# Substitutions in a nanobody against a dynactin domain-containing protein

The target is a dynactin domain-containing protein from Spirurina.

Target sequence: MRREHVTKSHKAEQWAQCAKFNYLLNALECVLRKFESAVQHCSVERLSRLAQLQLEMAAQERMIDQYIDLLKTDHLDENTSSANLEKGITYFQELFGILI

Starting nanobody, numbered sequentially along the chain: QVQLQESGGGLVQAGGSLRLSCAASGRTSGLLIMAWFRQTPGKEREFVAAIIWRRNRTLYADSVKGRLTISRGNAKNTVSLQMNVLKPDDTAVYYCAAFIREGLRLKAYWGQGTQVTVSS

All structures and binding effects described here are predicted by computation, not measured.

## Trial 1: F99Y/E102Q

What does F99Y/E102Q do in the binder's CDR3 loop?

The pair is predicted to be tolerated without benefit, so the starting design remains the parent. Binder Phe99 lies against target Leu47, Leu50 and Ala51, whereas Tyr99 keeps only Leu50. Neither Glu102 nor Gln102 has a steady partner. Elsewhere, new packing may offset losses such as the backbone hydrogen bond from binder Leu106 to target Glu61.

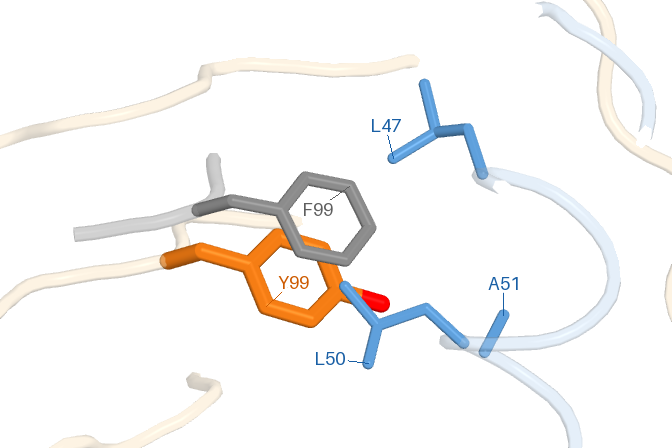
F99Y beside target Leu47, Leu50 and Ala51, with the old side chain gray, the new one orange and target residues blue. Each close-up shows one of several predicted models, with close polar atoms joined by dashes; the discussion ignores those that don't recur across predictions.

## Trial 2: G103P/L104Y/R105M

How does G103P/L104Y/R105M, further along CDR3, fare?

It is predicted to improve binding and becomes the parent. Binder Tyr104 keeps the leucine's contacts with target Leu25, Glu29 and Ile68 and adds Ile64. Binder Met105 gives up the arginine's salt bridge to target Asp65, stays against Glu61 and reaches Met57. Binder Pro103 only grazes the target but may stiffen the loop. Broader nonpolar packing plausibly explains the gain, though no single substitution can be credited.

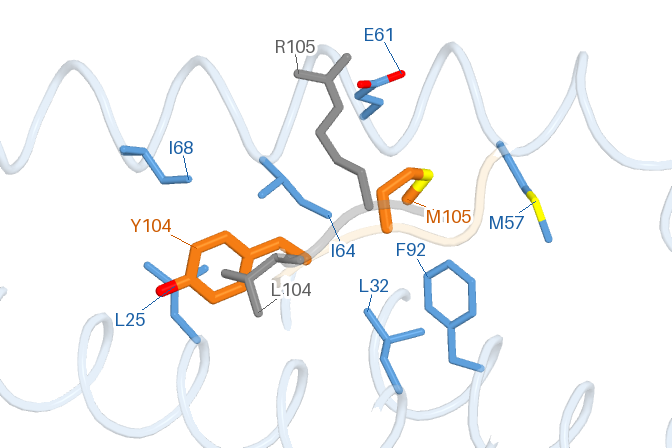
L104Y and R105M among target Leu25, Met57, Glu61, Ile64 and Ile68.

## Trial 3: L59F

What happens when L59F places a ring in CDR2?

The substitution is predicted to be severely damaging and is discarded. Binder Leu59 rests against target Val44, but with phenylalanine the nanobody cannot be placed reliably on the target. A larger, rigid ring may not fit where the leucine does.

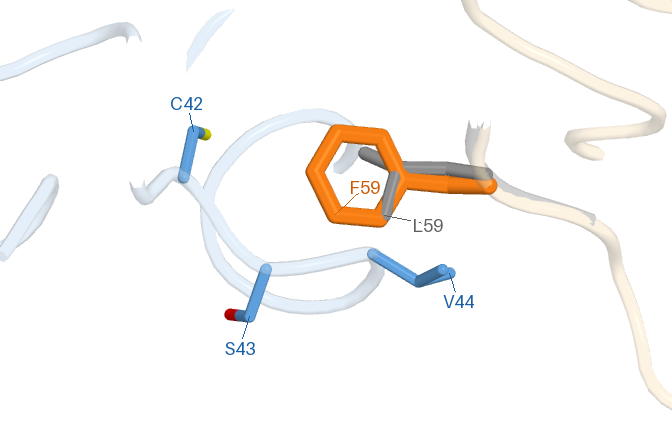
L59F overlaid on the parent's pose, near target Cys42, Ser43 and Val44.

## Trial 4: L59F/F99Y

How does L59F behave together with F99Y in CDR3?

The pair is far inferior by the score, and the parent stays. In the parent, binder Leu59 meets target Val44, and binder Phe99 covers target Leu47, Leu50 and Ala51. The variant yields no dependable complex to compare. Phe59 is the likely cause, since it produces a similar loss alone.

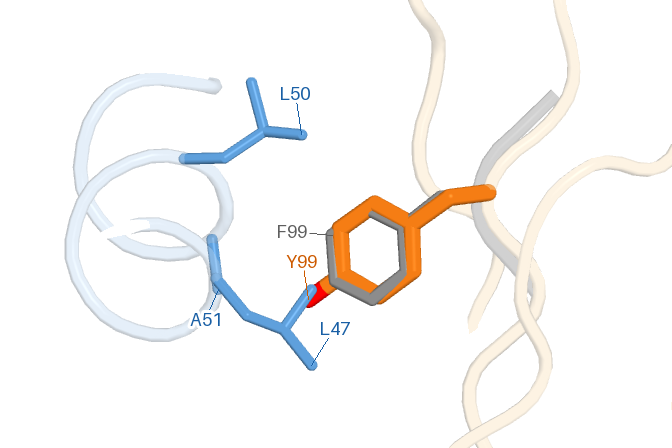
F99Y overlaid on the parent's pose, near target Leu47, Leu50 and Ala51.

## Trial 5: L32I/F99Y/Y109F

What follows from L32I in CDR1 with F99Y/Y109F in CDR3?

This set is expected to hurt greatly and is dropped. In the parent, binder Leu32 touches target Glu36 and Val39, binder Phe99 sits on its nonpolar patch, and binder Tyr109 has no steady partner. The variant's placement is uncertain, so contacts do not explain why these conservative changes cost so much together.

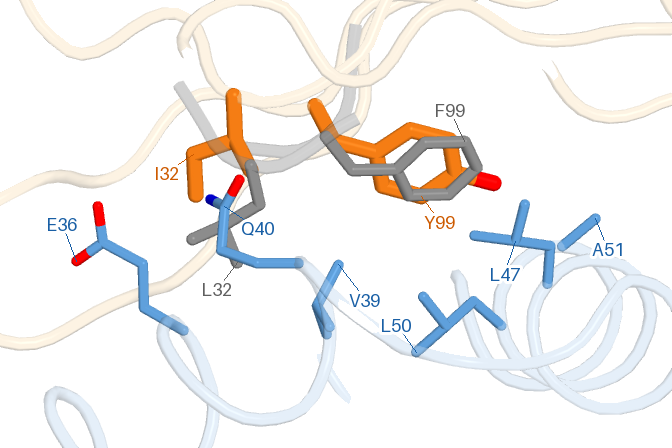
F99Y and L32I with target Glu36, Val39, Leu47, Leu50 and Ala51.

## Trial 6: Y104R

What is the effect of Y104R, which adds a charge to CDR3?

It is predicted to impair binding sharply, so the parent keeps Tyr104. That ring lies across target Leu25, Glu29, Ile64 and Ile68, and with arginine no convincing bound arrangement emerges. Although arginine could in principle pair with the glutamate, this mostly hydrophobic patch probably compensates poorly for burying a charge.

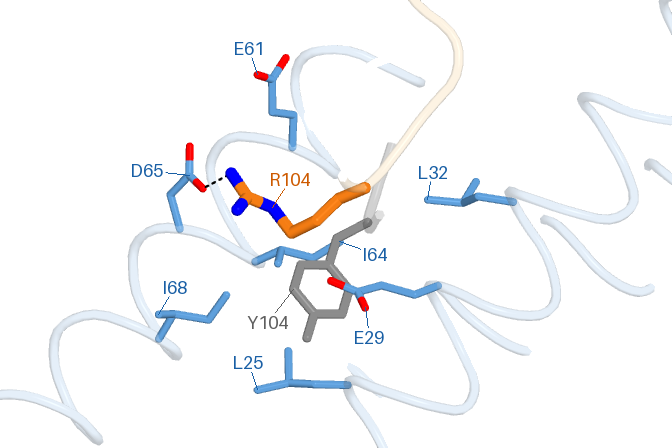
Y104R amid target Leu25, Glu29, Ile64 and Ile68.

## Trial 7: F99Y/E102Q/K107G

How does CDR3 respond to F99Y/E102Q/K107G?

The combination is computed to be favorable and is carried forward. Binder Gln102 removes a negative charge that sat near target Glu61. Binder Gly107 loses the lysine's salt bridge to that glutamate, which now forms a hydrogen bond with binder Tyr109. Binder Tyr99 only brushes target Leu50 and Ala51, where phenylalanine packed more fully. Relief of charge repulsion may contribute, but the trial does not separate the substitutions.

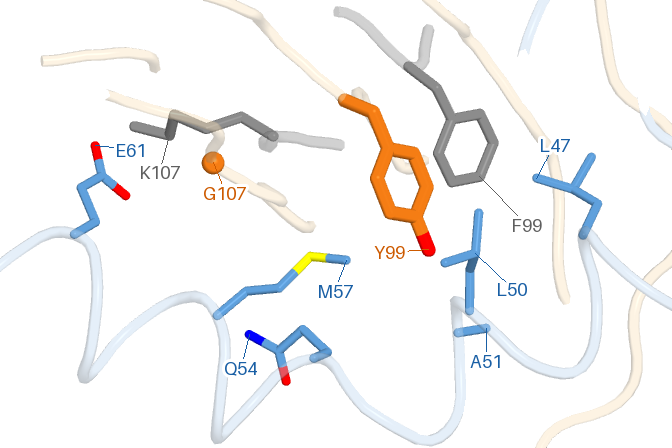
F99Y and K107G with target Leu50, Ala51, Met57 and Glu61.

## Trial 8: R57M

What comes of removing a CDR2 charge with R57M?

The change is predicted to be neutral, and the parent stands. Binder Arg57 forms hydrogen bonds to the backbone of target Gln40 and Cys42 and leans on His41, while methionine merely skims Gln40. Binder Arg55 picks up a hydrogen bond to the backbone of target Gln40, which may compensate.

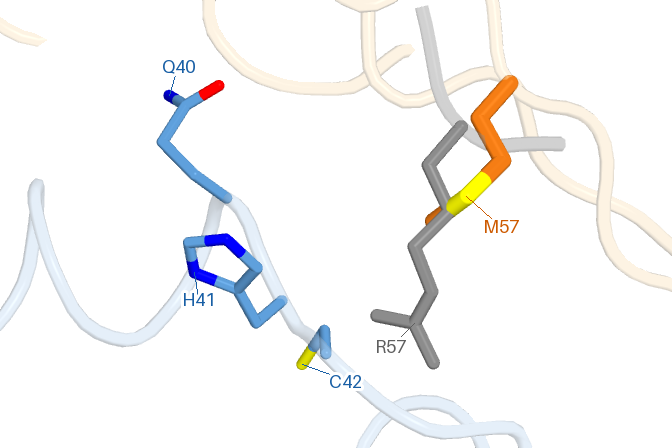
R57M next to target Gln40, His41 and Cys42.

## Trial 9: R54L

And what of R54L, in the same loop?

It is level with the parent by the score and is not kept. Both arginine and leucine rest against target Gln40, suggesting that this contact does not depend on charge.

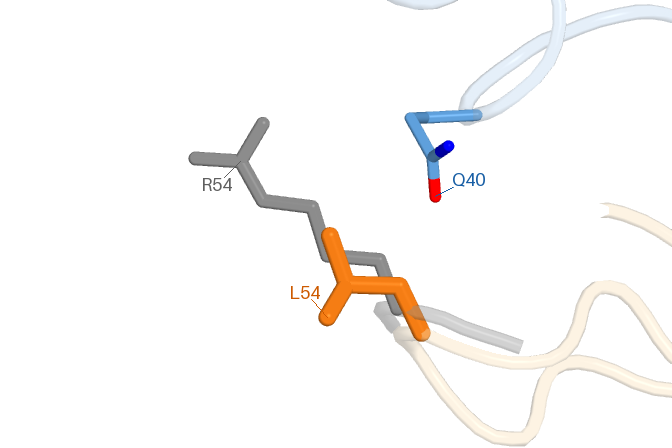
R54L beside target Gln40.

## Trial 10: A50P

What does A50P do in CDR2?

It is predicted to be advantageous and enters the parent. Binder Pro50, like the alanine, makes only glancing contact with target Leu47, so its own contacts do not explain the gain. Elsewhere, binder Phe47 shifts from target Leu47 to Ser48, and binder Ile100 and Gln102 reach target Met57, while some packing on target Glu36 and Ile68 is lost. Proline's constrained backbone may change how the nanobody sits.

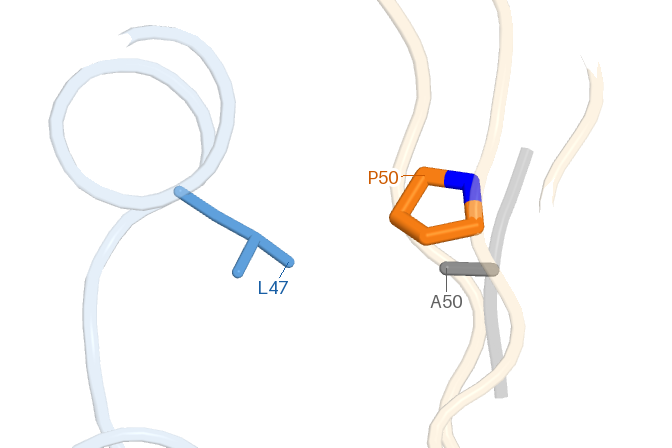
A50P beside target Leu47.

## Trial 11: L32I

How does the CDR1 substitution L32I fare alone?

It is predicted to be tolerated, with no gain to carry forward. In this parent, binder Leu32 lightly touches target Glu36 and Gln40. Isoleucine sits more firmly against that glutamate, as does binder Arg101, but the extra packing seems to matter little.

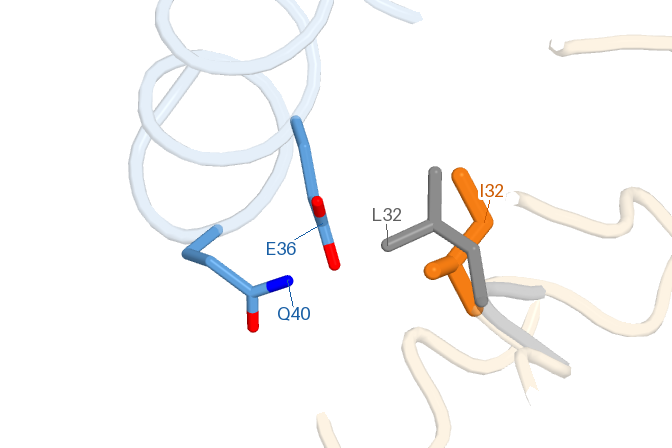
L32I near target Glu36 and Gln40.

## Trial 12: M105V/Y109F

What results when M105V/Y109F trims two CDR3 side chains?

The variant is superior by the score and becomes the parent. Binder Val105 retains target Met57, Gln60 and Glu61 but no longer reaches Ile64. Binder Phe109 stays on target Met57 and, lacking a hydroxyl, loses the hydrogen bond to Glu61. Meanwhile binder Tyr104 regains target Ile68, and binder Leu106 adds target Leu55. The smaller side chains may together let their neighbors settle against the target.

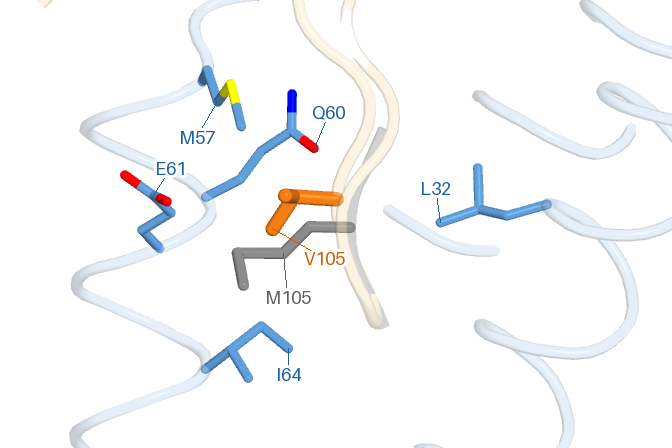
M105V among target Met57, Gln60, Glu61 and Ile64.

## Trial 13: Y99F/R101K/Y104F

What is the effect of Y99F/R101K/Y104F in CDR3?

The set is expected neither to help nor to hurt, so the parent is unchanged. Binder Phe99 still packs against target Leu50 but loses the tyrosine's hydrogen bond to its backbone, and trades target Leu55 for Leu53. Binder Lys101 keeps the salt bridge to target Glu29 but not the one to Glu36. Binder Phe104 preserves the tyrosine's contacts. The two hydroxyls and the Glu36 bridge thus appear dispensable here.

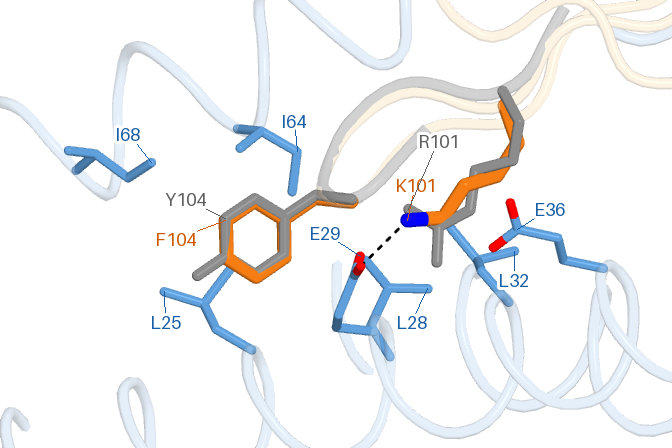
Y104F and R101K with target Leu25, Glu29, Glu36, Ile64 and Ile68.

## Trial 14: Y99F/R101L/Y104L

How do the same positions respond to Y99F/R101L/Y104L?

This version is computed to be strongly unfavorable and is set aside, with no trustworthy model of the complex. Leucine at binder position 101 cannot form salt bridges with target Glu29 or Glu36, and at 104 it offers less surface than a ring. Phe99 was also in the previous trial, which points to the leucines. The starting design docked with Leu104, so the lost charge may matter more, though it is not isolated.

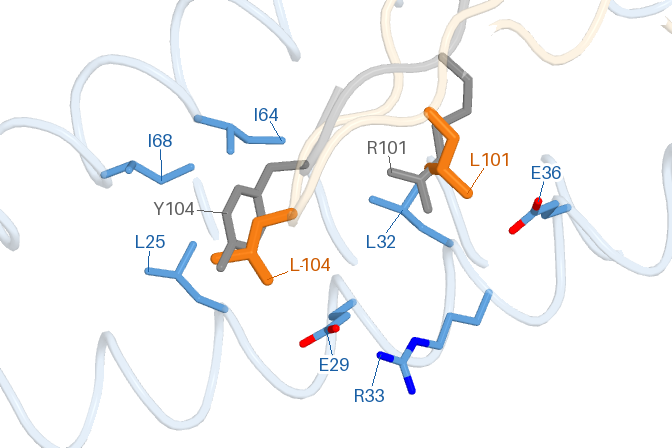
Y104L and R101L with target Leu25, Glu29, Arg33, Glu36 and Ile64.

## Trial 15: R57K/P103G/Y104G

What happens with R57K in CDR2 and P103G/Y104G in CDR3?

Together they are predicted to impair binding severely, and the parent is retained. The variant finds no well-defined position on the target. Gly104 removes the binder ring that covers target Leu25, Ile64 and Ile68, and adjacent glycines probably loosen the loop. Lysine may also disturb binder Arg57's hydrogen bonds, although the earlier tolerance of methionine makes that a less likely cause.

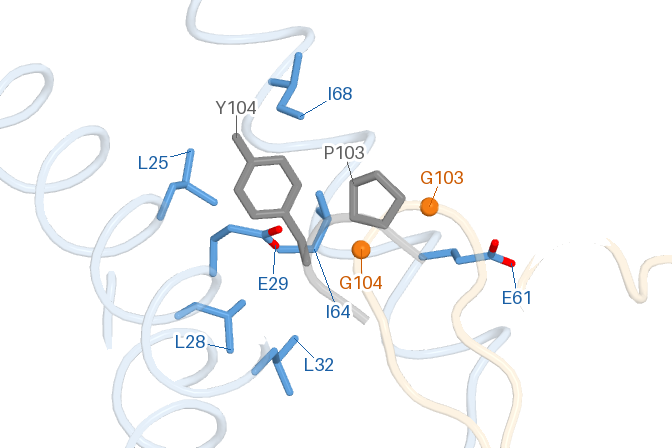
Y104G and P103G overlaid on the parent's pose, near target Leu25, Glu29, Ile64 and Ile68.

## Trial 16: R27H

What does R27H change in CDR1?

Predicted binding is essentially unchanged, and the substitution is not adopted. Binder Arg27 forms a salt bridge with target Glu61, whereas histidine makes no lasting contact. The bridge may contribute little, as is common when water competes for both charges.

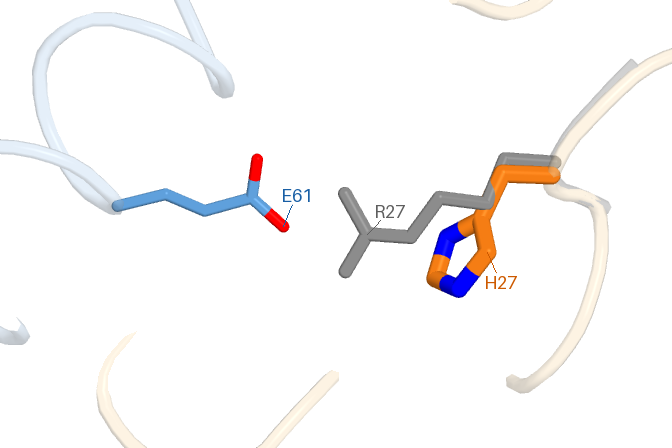
R27H near target Glu61.

## The resulting design and what the target favors

The best design comes from trial 12 and is far superior to the start by the score. It carries A50P/F99Y/E102Q/G103P/L104Y/R105V/K107G/Y109F, and its interface is predicted with confidence.

Final sequence: QVQLQESGGGLVQAGGSLRLSCAASGRTSGLLIMAWFRQTPGKEREFVAPIIWRRNRTLYADSVKGRLTISRGNAKNTVSLQMNVLKPDDTAVYYCAAYIRQPYVLGAFWGQGTQVTVSS

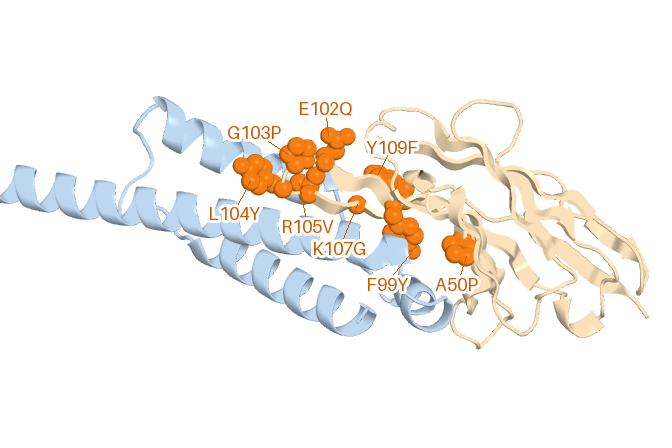
The final complex, with the target pale blue, the binder pale orange and side chains that differ from the start as orange spheres.

The predictions favor a largely nonpolar CDR3 spread across the target's helices. An aromatic ring at binder position 104 covers target Leu25, Ile64 and Ile68, and another at 99 meets target Leu50. Tyrosine or phenylalanine appears to serve at either. Binder Ile100, Val105 and Phe109 gather around target Met57, while binder Leu106 reaches target Phe35, Leu55 and Phe92. A positive side chain at binder position 101 pairs with target Glu29, and the best design leaves binder position 102 uncharged.

Outside CDR3, the predictions favor binder Pro50, along with binder Leu59 against target Val44. The binder's framework residues Phe37 and Phe47 extend the packing, while its arginines at 27, 54 and 57 each appear individually replaceable.

The predictions argue against phenylalanine at binder position 59 and arginine at 104. They also disfavor combinations that remove the ring at 104 along with the charge at 101 or the proline at 103. Even conservative substitutions need checking in context: L32I/F99Y/Y109F is predicted to be severely damaging in an early parent, although each member is accommodated in a later one.